Designing a nanobody against a firefly SWIM-type protein

The target is a SWIM-type domain-containing protein from Lampyrinae fireflies, possibly a single domain of it. The site combines helices, loops and the start of a strand.

Target sequence: MALVRELSFALLNDAEESYKQNGKFLEEVLQSLHDVFGEVFVKSADFLETGEVVRYETPNAIRAVLKVGNKKEVYTLFDDINFCHCGTFARVLSGEGLLTCEHVLAARLARISGRMKVNRLTDLQYVEFVSDLVDYIKE

Starting nanobody: QVQLQESGGGLVQAGGSLRLSCAASGNTSSIFNMGWYRQAPGKEREFVAGIGEVGTNYADSVKGRFTISRDNAKNTVYLQMNSLKPEDTAVYYCAAHRLLGSGDYWGQGTQVTVSS

Here is the predicted structure of the unmutated complex.
Amino acid sequence: MALVRELSFALLNDAEESYKQNGKFLEEVLQSLHDVFGEVFVKSADFLETGEVVRYETPNAIRAVLKVGNKKEVYTLFDDINFCHCGTFARVLSGEGLLTCEHVLAARLARISGRMKVNRLTDLQYVEFVSDLVDYIKE
Amino acid sequence: QVQLQESGGGLVQAGGSLRLSCAASGNTSSIFNMGWYRQAPGKEREFVAGIGEVGTNYADSVKGRFTISRDNAKNTVYLQMNSLKPEDTAVYYCAAHRLLGSGDYWGQGTQVTVSS
């Protein structure tokens, strides 16, 4: 699991570099993502097309949270943490062999492909987001 | 199906500017992102600039000189090319990419020639 997880992140880094050079996800990159992430990749791509990934950051952009959602559901993520409060991620935590959920993967693909909207928060607004996330995780 | 029509190419002196346009029609809801590519004689087609729903990216060779933008109401993508160099001479193609599914959509190309 640790090695597979490390190789999966390397794949995402390679996909990012390929996207910078080619302006799109190449078919071989999409195939590799599907080979590694399976059905979670398909759901993440669908979510990326139908949903929204928004980065909320402090004025100096040092701290940020992400909102990944659509009309029916919204999840709060941190930029560099593999965690989500969704039911799919509960299966990751229970050891069912999943590497991540569609929301974490969609957020990474959105960053790679430039589909991440950025909203700047005041420092007070950011503290409220972090406080709400801590309470959400405790429940 | 998506149809792409480029316009705005031509002959310009080095240091000059051109603005390319790419109008998209058809089933444009299937498009994940759009971009500009170019192919000089004897070379492979290369990426120039891309634009998604909220973000843009550029090849290093054009960063700072070219700007890609979009008018969603007209389903049109623009490439503003400033400080043109003879090395920018190429046929410029507009492309529309899907995230999943087969094939990309391409325009017929527009010639840009930059004389010294």

Numbering runs sequentially along each chain, not by an antibody scheme. All structures and binding changes here are computed, and none has been measured. Each variant is made from the best design so far and compared with it, and substitutions carry forward only where stated.

1. What happens when the binder's Gly103, a CDR3 residue that grazes target Glu27, becomes Asp? Predicted binding is about the same. Asp103 makes no lasting contact, so its charge seems to have little to act on.

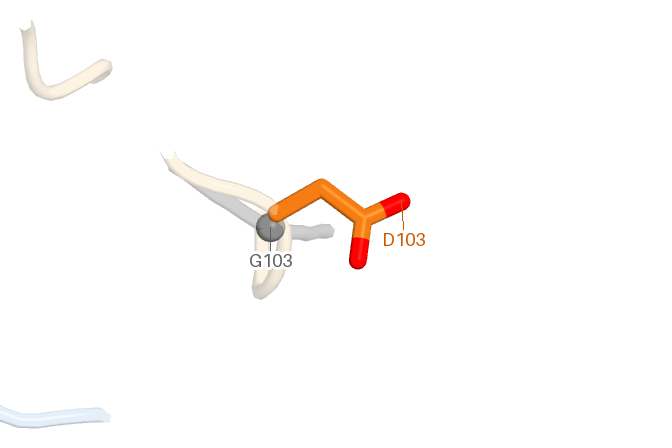
Gly103 to Asp, with no target residue near enough to draw; close-ups show old side chains in gray, new ones in orange and target residues in blue. Throughout, dashed lines are the polar contacts of just the one model drawn; the text follows the consensus of the predictions, so the two can differ.

2. Thr28 in CDR1 has no steady contact with the target, so what does Thr28 to Ile do? It is predicted to improve binding and is kept. Ile28 also stays clear of the target, but binder Asn57 gains a hydrogen bond to the backbone of target Tyr19. The effect may be indirect, through a shift in how the loops sit.

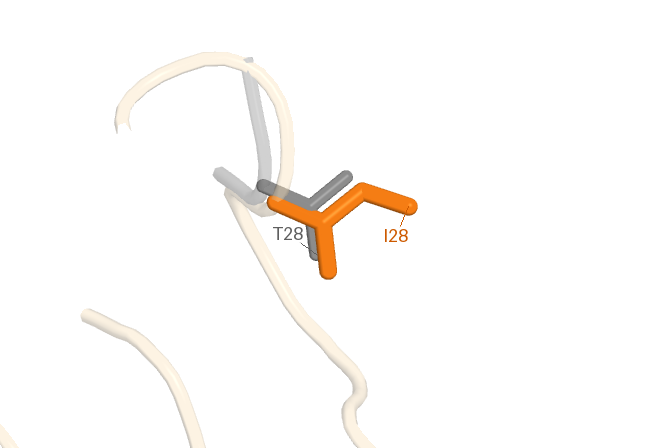
Thr28 to Ile, with no target residue within drawing range.

3. How does Gly101 to Tyr fare, at a CDR3 position that brushes target Glu27? Predicted binding is weaker. The ring finds no stable partner, and the contacts do not explain the loss. The loop may need glycine's flexibility here.

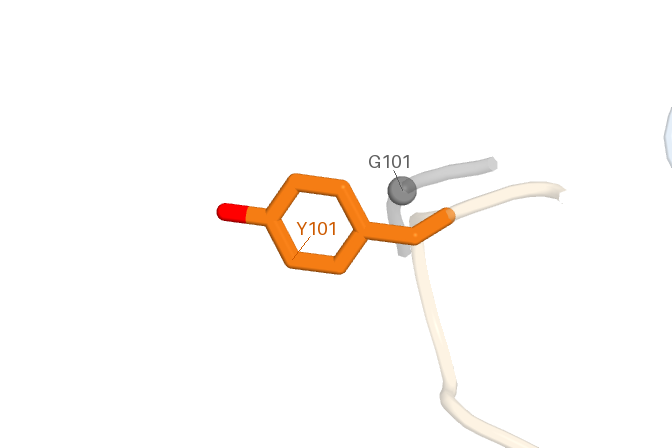
Gly101 to Tyr, with no target residue close by.

4. What about Gly52 to Ala, at a CDR2 position with no steady target contact? Predicted binding is stronger, and the substitution carries forward. Ala52 rests against target Gly114. Glycine leaves its backbone exposed, so the added methyl group probably fills a small gap beside it.

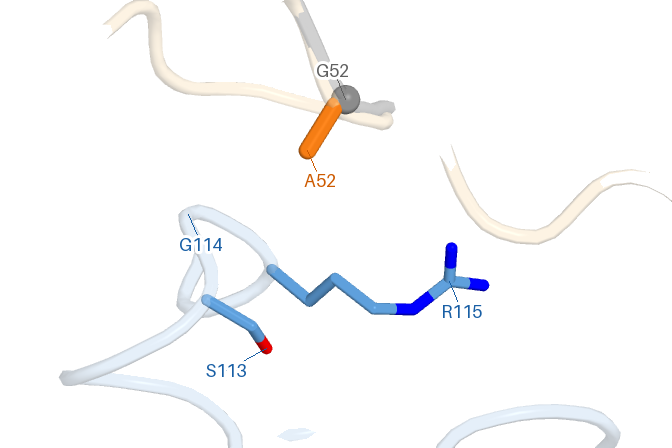
Gly52 to Ala, beside target Ser113, Gly114 and Arg115.

5. Binder Gly103 now sits clear of the target; what follows from Gly103 to Pro? It is predicted to impair binding severely, and the complex can no longer be modelled with confidence. Since Asp is tolerated here, the likely cause is proline's constrained backbone distorting CDR3.

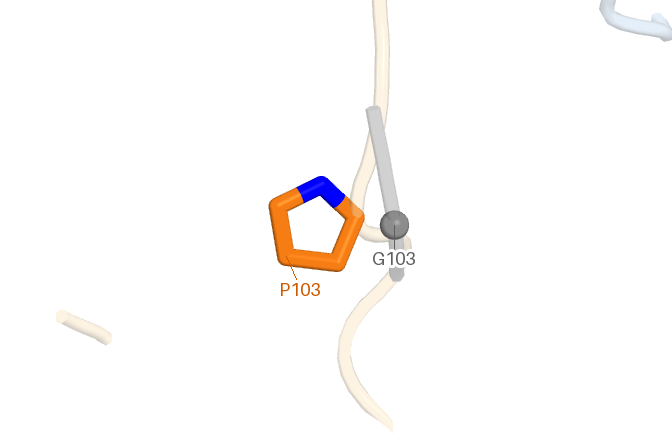
Gly103 to Pro, with no target residue near enough to show.

6. Glu53 in CDR2 lies against target Arg115 and forms salt bridges with it and Lys117. What does shortening it, Glu53 to Asp, do? Predicted binding hardly changes. Asp53 still touches Arg115 but loses the salt bridges, which suggests that they contribute little.

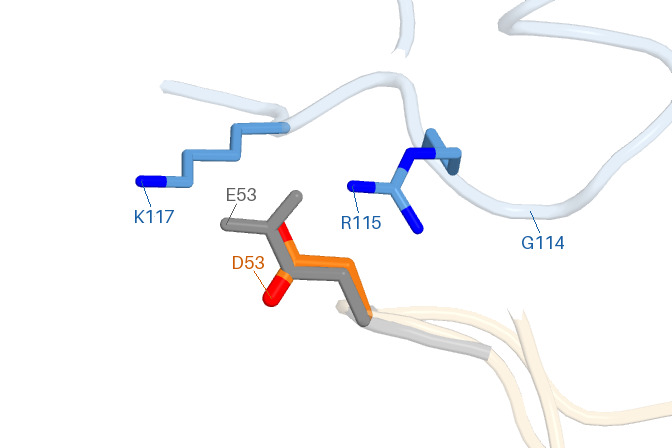
Glu53 to Asp, near target Gly114, Arg115 and Lys117.

7. And if the same Glu53, paired with target Arg115 and Lys117, becomes Leu? This is predicted to impair binding. Leu53 keeps contact with Arg115 but forms no salt bridges. Asp loses them too without penalty, so the trouble is more likely a nonpolar group in charged surroundings.

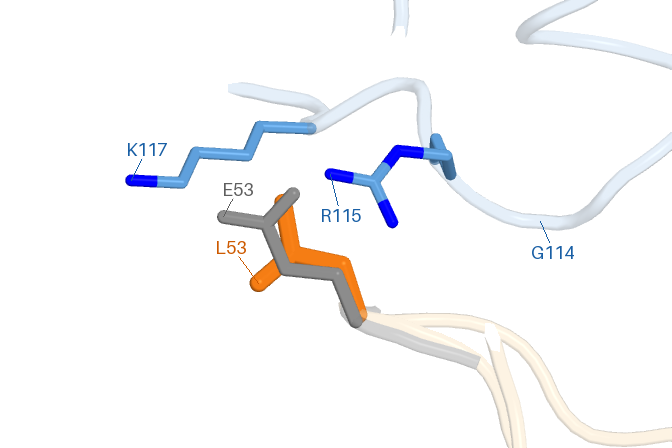
Glu53 to Leu, near target Gly114, Arg115 and Lys117.

8. What comes of combining Leu100 to Asn with Gly103 to Leu in CDR3, where Leu100 lies on target Phe41 and Ala45 and Gly103 has no steady partner? Predicted binding is weaker. Neither new side chain holds a contact. Losing the hydrophobic packing of Leu100 is a plausible cause, but the pair cannot be separated.

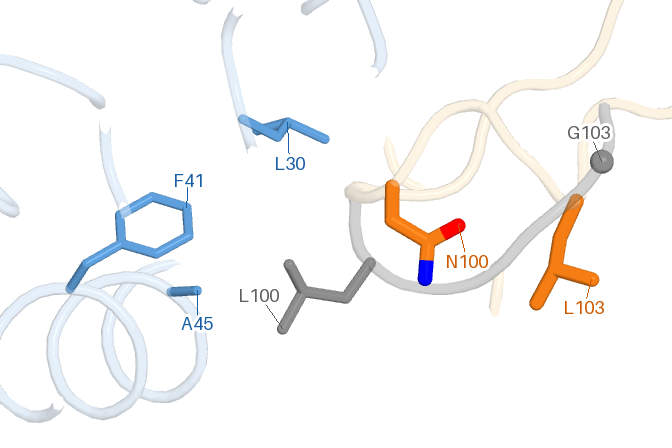
Leu100 to Asn and Gly103 to Leu, with target Leu30, Phe41 and Ala45.

9. Asn33 in CDR1 hydrogen-bonds to target Tyr19 and the Gly23 backbone, while Asp104 in CDR3 forms a salt bridge with target Lys24. How do Asn33 to Ile and Asp104 to Ser fare together? Predicted binding is far weaker, and no reliable arrangement of the complex emerges. Ile cannot hydrogen-bond through its side chain and Ser has no charge, so either or both could be responsible.

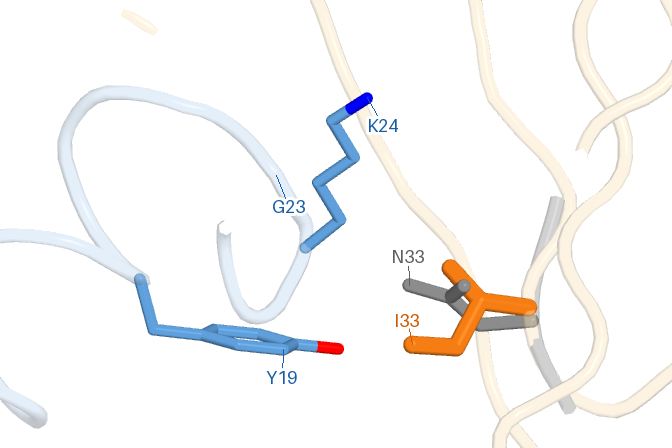
Asn33 to Ile, overlaid on the earlier design's pose, with target Tyr19, Gly23 and Lys24.

10. What does Asn33 to Ser do alone, replacing the amide that bonds to target Tyr19 and Gly23? It is predicted to impair binding. Ser33 only skims those residues, probably because it is too short to make the same hydrogen bonds.

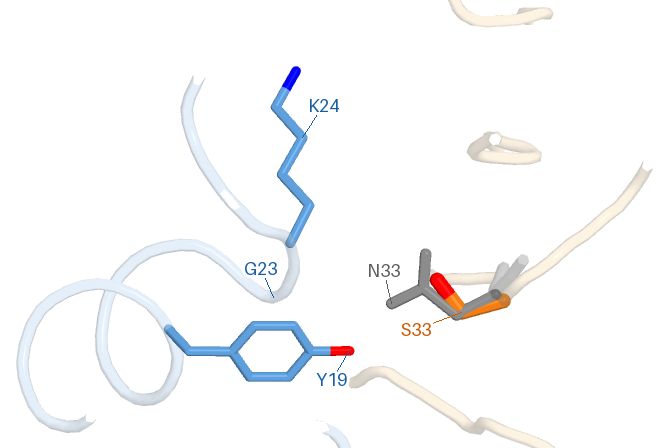
Asn33 to Ser, facing target Tyr19, Gly23 and Lys24.

11. Asn57 in CDR2 touches target Lys20 and hydrogen-bonds to the backbones of Tyr19 and Lys20, whereas Ser102 in CDR3 has no steady contact. What results from Asn57 to Trp with Ser102 to Arg? Predicted binding is weaker. Trp57 spreads across target Tyr19, Lys20, Ser113 and Gly114 without those hydrogen bonds, and Arg102 finds no partner. Binder Glu53 also lets go of Arg115, and binder Gly55 loses its backbone bond to Gly114. The bulky ring may displace CDR2, though a role for Arg102 cannot be excluded.

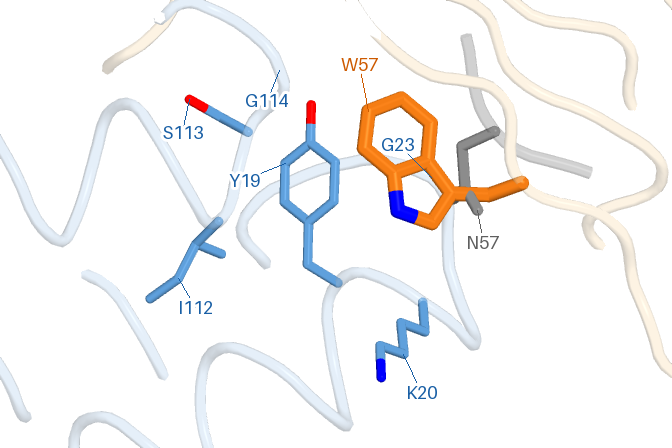
Asn57 to Trp, among target Tyr19, Lys20, Gly23, Ile112, Ser113 and Gly114.

12. How does Asn33 to Asp compare, putting an acid in place of the amide bonded to target Tyr19 and Gly23? A large loss of binding is predicted. Asp33 trades those bonds for a salt bridge with target Arg115, while binder Phe32 loses contact with Phe25 and binder Glu53 stops packing against Arg115. Together with the Ser result, this suggests that the position needs both the reach of Asn and its ability to donate a hydrogen bond.

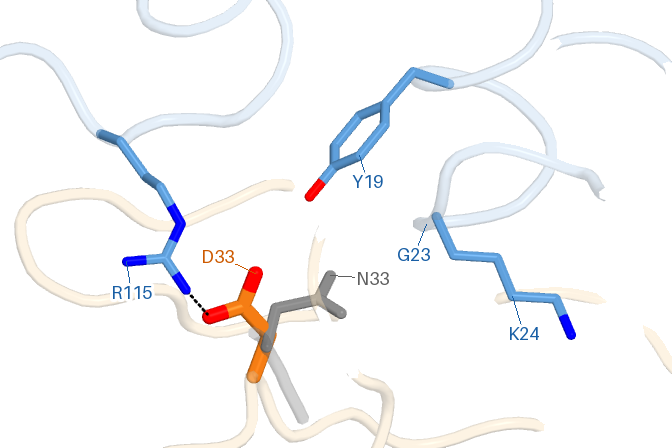
Asn33 to Asp, with target Tyr19, Gly23, Lys24 and Arg115.

13. What if Glu53 to Lys reverses the charge that pairs with target Arg115 and Lys117? Predicted binding is essentially unchanged. Lys53 lies against Arg115 despite their like charges. With Asp and Lys tolerated but Leu not, polarity appears to matter more than the sign of the charge.

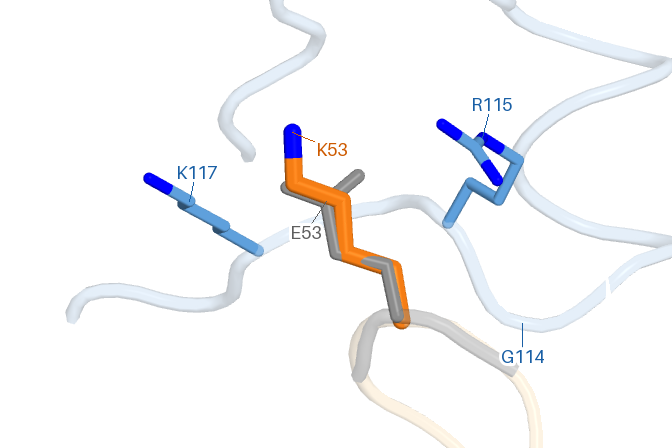
Glu53 to Lys, near target Gly114, Arg115 and Lys117.

14. In CDR2, Glu53 pairs with target Arg115 and Lys117, and Val54 touches both while bonding backbone to backbone with Gly114. What do Glu53 to Asp and Val54 to His do together? They are predicted to improve binding, and both are kept. Asp53 forms a salt bridge with Arg115. His54 retains the contacts of Val and adds target Met116, although binder Leu99 loses touch with Glu49. Asp53 alone makes no clear difference, so the broader His ring probably drives the gain, perhaps helped by its neighbour.

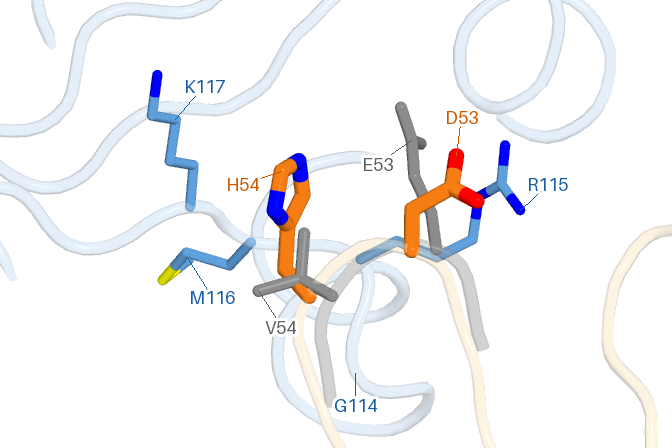
Glu53 to Asp and Val54 to His, against target Gly114, Arg115, Met116 and Lys117.

15. What happens when Asp53, now salt-bridged to target Arg115, becomes Gln? Predicted binding stays level, so Asp remains. Gln53 hydrogen-bonds to Arg115 and lies against it, again suggesting that a polar side chain is enough.

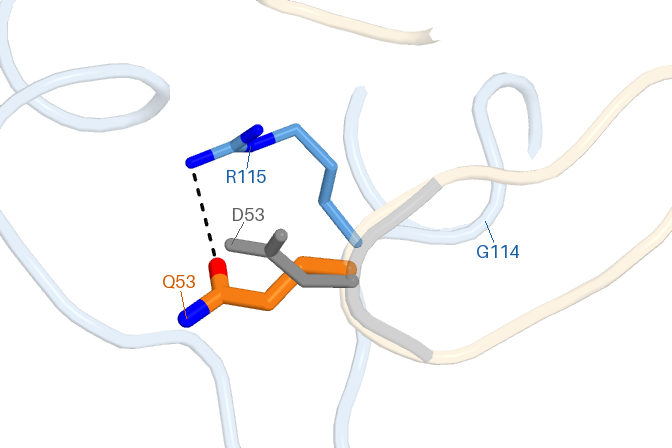
Asp53 to Gln, beside target Gly114 and Arg115.

16. Phe32 in CDR1 nestles among target Phe25, Leu48, Ser113 and Arg115, with a backbone hydrogen bond to Arg115. How does Phe32 to Gln fare? Predicted binding is weaker. Gln32 touches only Arg115, and binder Asn33 loses its bond to Gly23. Binder Leu99 shifts from Ala45 to Arg115, and Leu100 reaches Phe25. A polar amide probably cannot fill this partly hydrophobic hollow as the ring does.

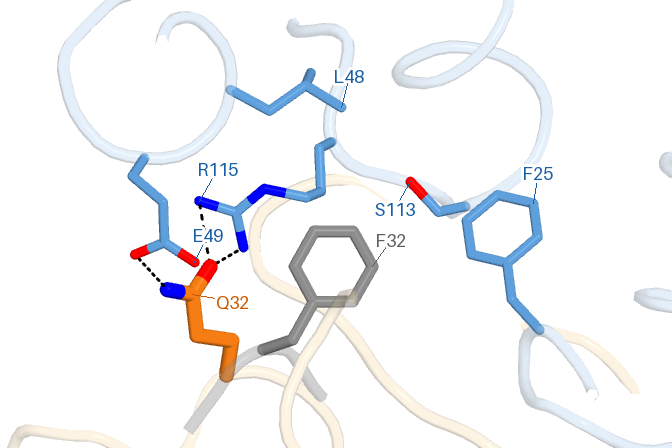
Phe32 to Gln, with target Phe25, Leu48, Glu49, Ser113 and Arg115.

The best design overall is variant 14, carrying Thr28 to Ile, Gly52 to Ala, Glu53 to Asp and Val54 to His. Its predicted binding is far stronger than that of the start, and its interface is modelled with confidence.

Final nanobody: QVQLQESGGGLVQAGGSLRLSCAASGNISSIFNMGWYRQAPGKEREFVAGIADHGTNYADSVKGRFTISRDNAKNTVYLQMNSLKPEDTAVYYCAAHRLLGSGDYWGQGTQVTVSS

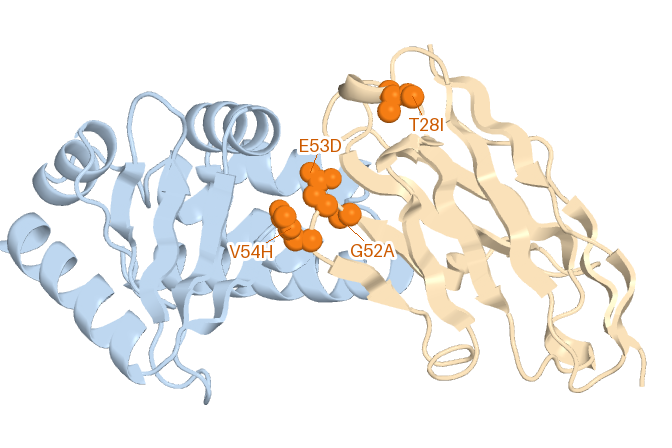
The final complex, with the target pale blue, the binder pale orange and the side chains that differ from the start as orange spheres.

So what does this target want from a binder? The predictions favor hydrophobic side chains over target Phe25, Phe41, Ala45 and Leu48, supplied by Phe32, Leu99 and Leu100. They favor Asn33 for its hydrogen bonds to target Tyr19 and Gly23. Along target Gly114 to Lys117, they favor a small Ala52, a polar residue at 53 and His54, with Gly55 bonding through its backbone. Ile28 is predicted to help without touching the target.

Binder Asn57 on the Tyr19 and Lys20 backbone and Asp104 on Lys24 look worth keeping, though neither is changed alone. Binder Tyr37, Phe47 and His97 cover target Gln21 to Lys24 and are untested.

The predictions disfavor Ser or Asp at binder position 33, Gln at 32, Leu at 53, Tyr at 101 and especially Pro at 103. They also suggest that a new salt bridge or a wider contact is a poor trade for well-placed hydrogen bonds.